Q: The target is a bacterial transcription regulator, a PadR N-terminal domain-containing protein.

Target sequence: MCKKGKCNCNKSACGCPSGRTPRFLQPSILLLLSKVPSHGYELMENLRKGRYLETKPDPGAVYRILRRLENDGCVKADWQTKQPGPAKKVYEVTASGKKLLREWAKSIRKKRESLDTFLSEYNNHVNAK

Starting binder: SKSIKEFIQEFNFYIEVYNYFIDNFKNIKDPTDGDIEEFKEFLIDAEKDLFKLFYFYIKYLAQ

Backbone model:
Amino acid sequence: MCKKGKCNCNKSACGCPSGRTPRFLQPSILLLLSKVPSHGYELMENLRKGRYLETKPDPGAVYRILRRLENDGCVKADWQTKQPGPAKKVYEVTASGKKLLREWAKSIRKKRESLDTFLSEYNNHVNAK
Amino acid sequence: SKSIKEFIQEFNFYIEVYNYFIDNFKNIKDPTDGDIEEFKEFLIDAEKDLFKLFYFYIKYLAQ
């Protein structure tokens, strides 16, 4: 059961409107990093520009997910010292992370199909009158 | 310059990470030993990353 300001569900899988972490934050991070390795600020800018999430992600929630992904071997990070300007910690997805992203895509596709079924039945009901 | 703006942008990312940590820790009603350990490890890693950000910025200025 989800309550306002508190969610007893799994963070990313909750889907609760009042959840602290957007439902698809982890796969959004994986997707964006698979397109271009990024440091913290840059990743936040890209997440804000994307239309994958209902709400603006919190940098702390993003950092927490990056740590978990790194610990699981799905993301790696290195300090980029060879580019112009000051070095920053750059994250990129690993082969394991790409596999995880594919599993997320399968799960998201199944959810979309379920939602399409609901909307089709709703539309059929309201149009039958 | 662009280098100080880039440093400040990444520094502010870490400040927001700390604010998130503080806010989440304050709102845990009955923290478990596991909650406390996770927050400790999270804080240590964020401090390490921020220290390296400063270290590399100082090295950049010294070149």

A: All structures and outcomes here are computational predictions, not experimental measurements.

Q: The first round edits the binder with F7Y, Y14I, E16R and E38A. What happens?

A: Predicted affinity falls sharply. On helix 2, E38A removes salt bridges to target R64 and R68. On helix 1, I14 and R16 still meet target Y63 and P59, respectively, while Y7 reaches target P86. The lost charge pairing is a plausible cause, but no edit is isolated. The starting design remains the incumbent, the best so far and the basis for the next round.

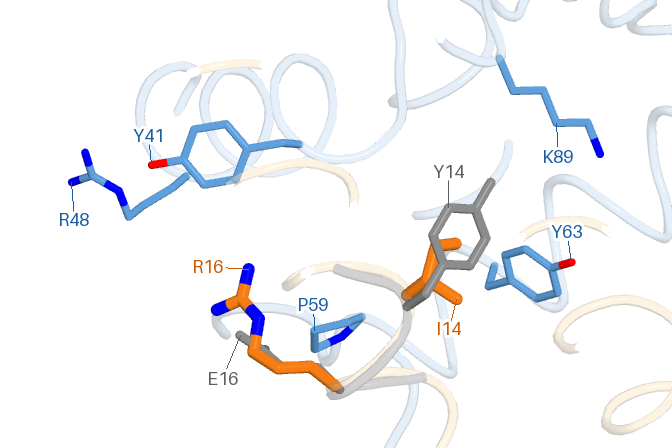
E16R and Y14I near target P59 and Y63, with old side chains gray, new ones orange and target residues blue. The close-ups each come from a single predicted structure, whose polar contacts are dashed; the text follows the consensus of the predictions, so the two can differ.

Q: What about F42A, on helix 2?

A: It comes out ahead in the prediction and joins the incumbent. Phenylalanine lies against target Y63, R64 and R67, whereas alanine touches only R67. However, binder F21 now meets target R64, binder E41 forms a salt bridge with target R67, and binder D49 reaches target W79. Removing the bulky ring may let its neighbors settle closer.

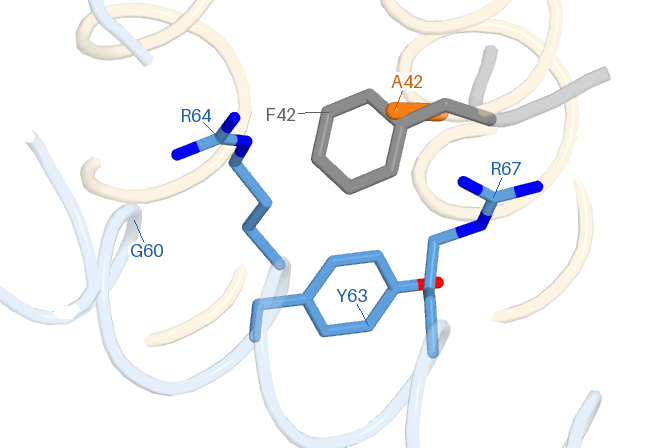
F42A beside target G60, Y63, R64 and R67.

Q: How does E10D fare on helix 1?

A: It is computed to be unfavorable and is dropped. Glutamate rests against target H39 and hydrogen-bonds to it and to the backbone of G40 and Y41. Aspartate keeps only the H39 hydrogen bond. The charge is unchanged, so the shorter reach probably explains the loss.

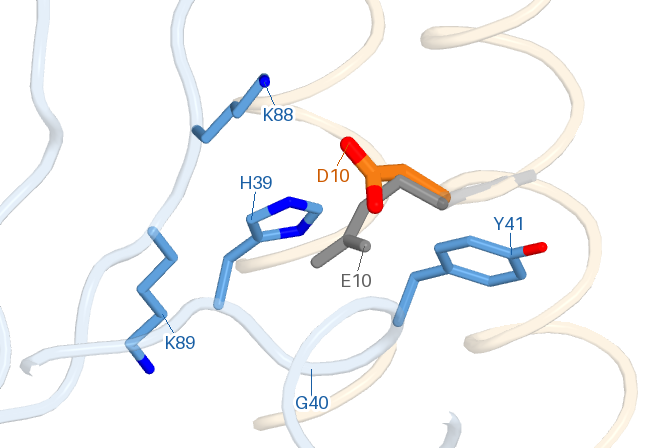
E10D with target H39, G40 and Y41.

Q: And E10F, F21Y, F39P and D45G together?

A: They are predicted to destabilize the complex greatly, so the incumbent stands. F10 trades glutamate's hydrogen bonds for packing against target H39, Y41, P86 and K88. G45 loses the salt bridge to target R67, while Y21 still meets target R64. Position 39 has no steady contact before or after, but proline and glycine could both weaken helix 2. The blame cannot be apportioned.

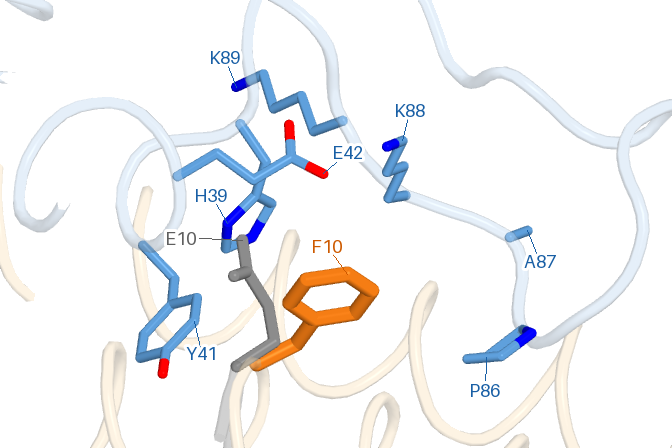
E10F among target H39, Y41, P86 and K88.

Q: What does A46E do on helix 2?

A: Predicted affinity falls, and alanine stays. Both residues touch target Y63 and hydrogen-bond to it through their backbone. Elsewhere, binder F21 replaces binder Y14 against that ring, and binder D49 loses target W79. A carboxylate may be poorly suited to this spot beside an aromatic ring.

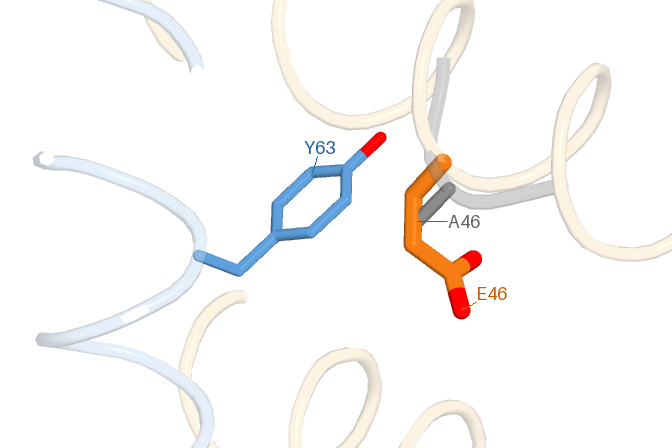
A46E next to target Y63.

Q: How about Y14F, on helix 1?

A: The prediction is essentially level, and the incumbent keeps tyrosine. Either ring leans on target Y63, suggesting the hydroxyl contributes little. New packing between binder E6 and target K88 brings no clear benefit.

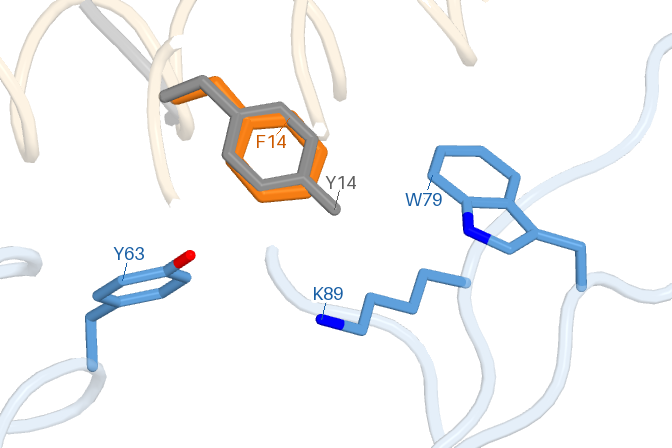
Y14F with target Y63, W79 and K89.

Q: What comes of F56L, on helix 2?

A: Predicted affinity hardly moves, so F56 remains. Leucine covers the same target residues, W79, T81 and A87, so this patch apparently accepts a nonpolar side chain without a ring.

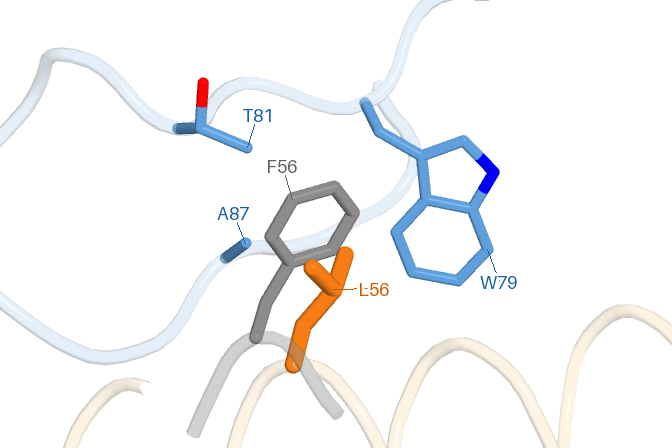
F56L beside target W79, T81 and A87.

Q: The next round combines S3V, E10S, E38M and Y57L. What is the result?

A: It comes out far behind in the prediction and is discarded. In the incumbent, S3 and Y57 touch target P86, E10 bonds to target H39 through Y41, and E38 pairs with target R64 and R68. The variant cannot be placed reliably on the target, so its contacts offer no explanation.

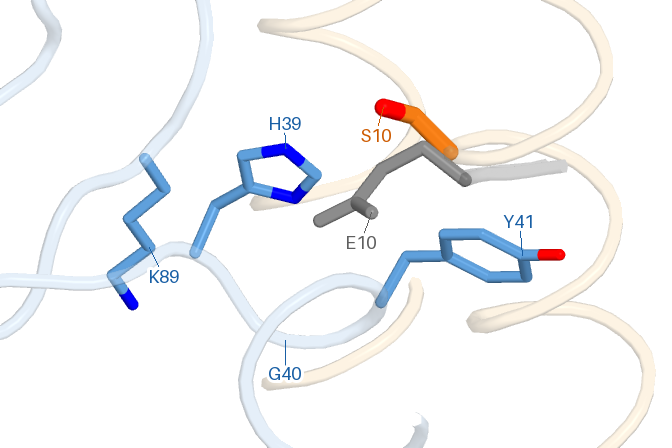
E10S with target H39, G40 and Y41.

Q: What about E10R, N24E, D35E and D49N?

A: This set is computed to be strongly unfavorable and is not kept. R10 bonds to the target backbone at P86 and A87 instead of G40 and Y41. N49 still touches target W79 but loses the Y63 hydrogen bond and K89 salt bridge. E24 swaps a hydrogen bond to target R20 for a salt bridge to R64, and position 35 stays off the interface. Losing the acids at 10 and 49 may outweigh the gains.

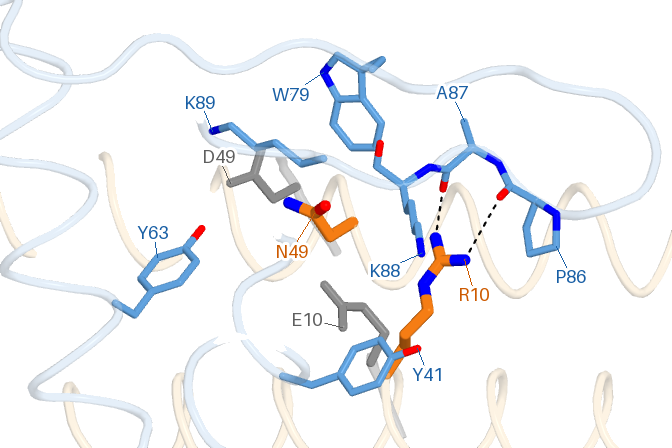
E10R and D49N among target Y41, Y63, W79, P86, A87 and K89.

Q: And Y20F, D35E, F39Y and E41Q?

A: Predicted affinity rises, and all four edits enter the incumbent. On helix 1, F20 covers target D58, G60 and A61, just as tyrosine does. On helix 2, E35 makes no steady contact, Y39 grazes target R64, and Q41 gives up the salt bridge to target R67 for a faint touch. These contacts do not explain the gain, and no single edit can claim it.

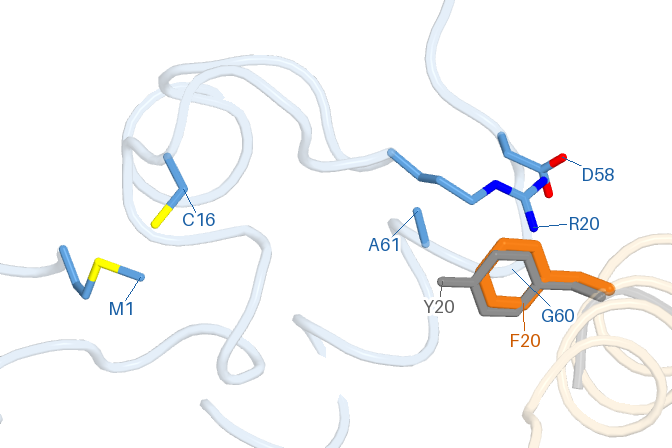
Y20F near target D58, G60 and A61.

Q: What does A46V do?

A: It is computed to be about neutral, leaving alanine in place. Valine preserves the packing and backbone hydrogen bond with target Y63, which binder F21 also reaches. A little extra bulk seems tolerable, pointing to charge or length as glutamate's problem here.

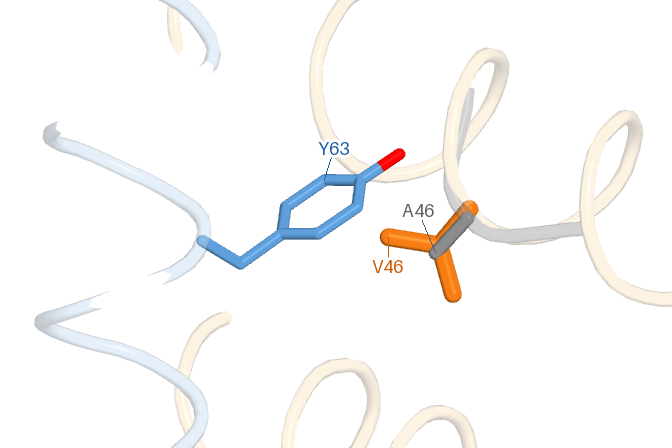
A46V beside target Y63.

Q: How does E16R fare alone?

A: It roughly ties the incumbent in the prediction and is not adopted. Both side chains rest against target P59, despite their opposite charges. This suggests the first round's loss involves its other edits, although the surrounding design now differs.

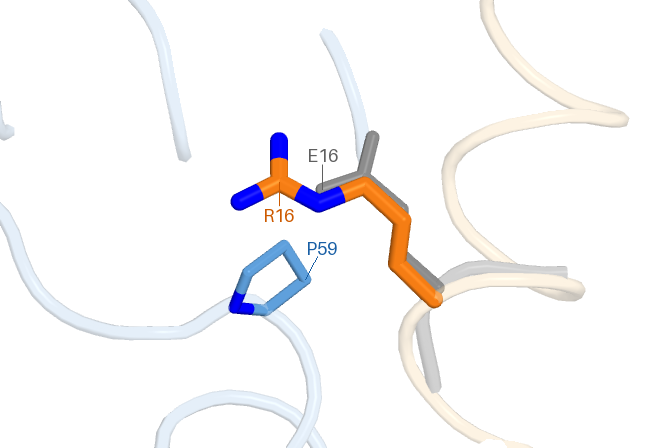
E16R next to target P59.

Q: What about V17L, on helix 1?

A: Predicted affinity falls steeply, so valine stays. Valine nestles against target P59, G60 and Y63, while leucine loses G60. Binder Q9 also loses its hydrogen bond to target Y41, and binder Y14 leaves target Y63. New contacts, including a salt bridge from binder E16 to target R48, do not compensate. The longer side chain probably displaces the helix from a close fit.

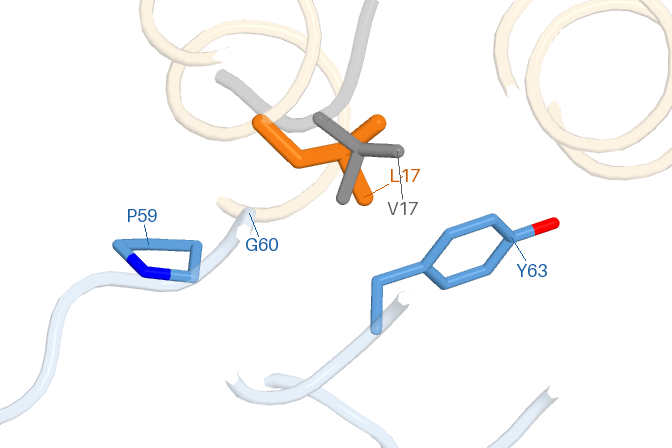
V17L with target P59, G60 and Y63.

Q: What happens with E10L, E16I, V17L and D49I?

A: The combination is predicted to destabilize the complex severely and is set aside. No dependable bound arrangement emerges, so the new contacts are unknown. Nonpolar side chains cannot reproduce binder E10's hydrogen bonds or binder D49's salt bridge to target K89, and V17L is costly alone. Any of these could contribute.

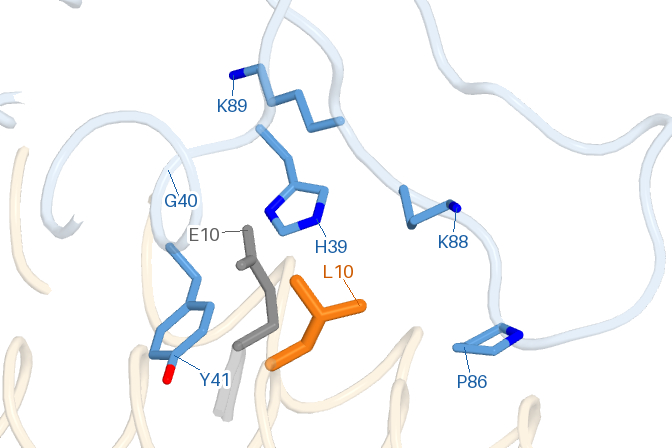
E10L with target H39, G40 and Y41.

Q: And a round with V17M, E38T, D45Y and K52F?

A: It comes out far behind the incumbent in the prediction, and nothing is carried forward. M17 retains target Y63 but loses P59 and G60. T38 forfeits the salt bridges to target R64 and R68, Y45 hydrogen-bonds to target R67 in place of a salt bridge, and F52 still meets target W79. Poorer fit and lost charge pairing are both plausible causes.

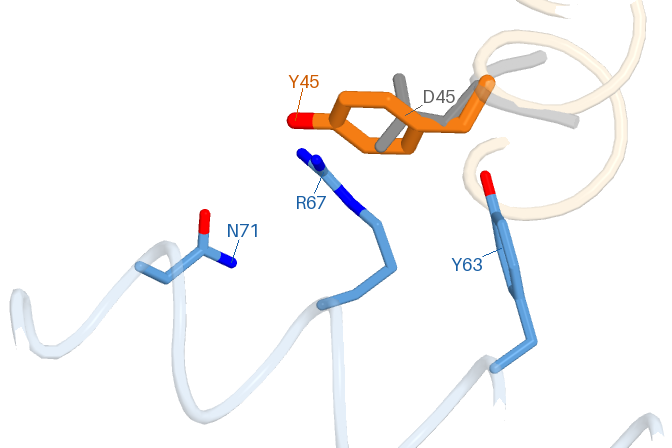
D45Y near target Y63, R67 and N71.

Q: What does K52M do on helix 2?

A: Predicted affinity is about unchanged, and lysine is retained. Both side chains lie along target W79, suggesting that this contact uses lysine's carbon chain more than its charge.

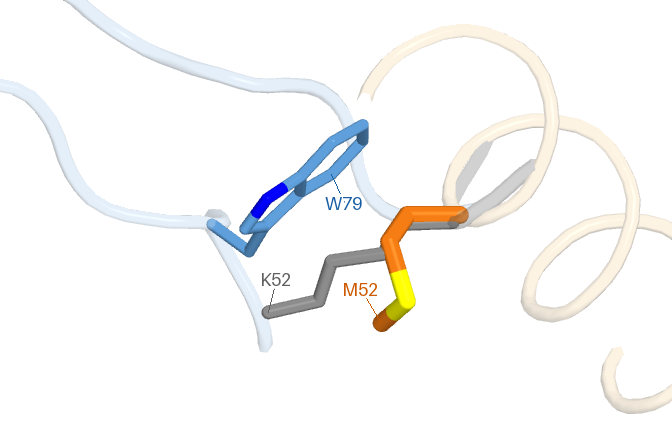
K52M beside target W79.

Q: Which design is best overall?

A: The incumbent carrying Y20F, D35E, F39Y, E41Q and F42A comes out far ahead of the start, with a confidently predicted interface.

Final binder: SKSIKEFIQEFNFYIEVYNFFIDNFKNIKDPTDGEIEEYKQALIDAEKDLFKLFYFYIKYLAQ

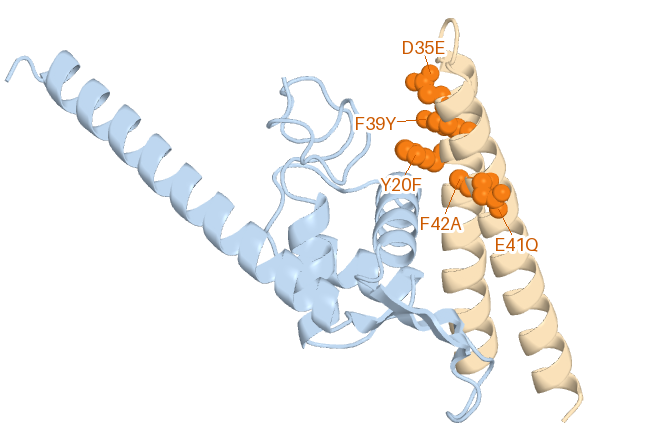
The final complex, with the target pale blue, the binder pale orange and side chains that differ from the start as orange spheres.

Q: What does this target want from a binder?

A: On helix 1, the predictions favor glutamate at 10, long enough to reach the backbone of target G40 and Y41, and compact valine at 17 against target P59, G60 and Y63. Aromatic residues at binder 13, 14, 20 and 21 line the same interface.

On helix 2, they favor alanine over phenylalanine at 42, and a small nonpolar residue at 46. Acids at 38, 45 and 49 complement target R64, R68, R67 and K89, though the evidence for them comes only from combined edits. Binder positions 14, 16, 52 and 56 tolerate the single edits that preserve their packing.

The predictions argue against shortening binder E10, enlarging V17, putting glutamate at 46 or, less certainly, removing the acids at 38, 45 and 49.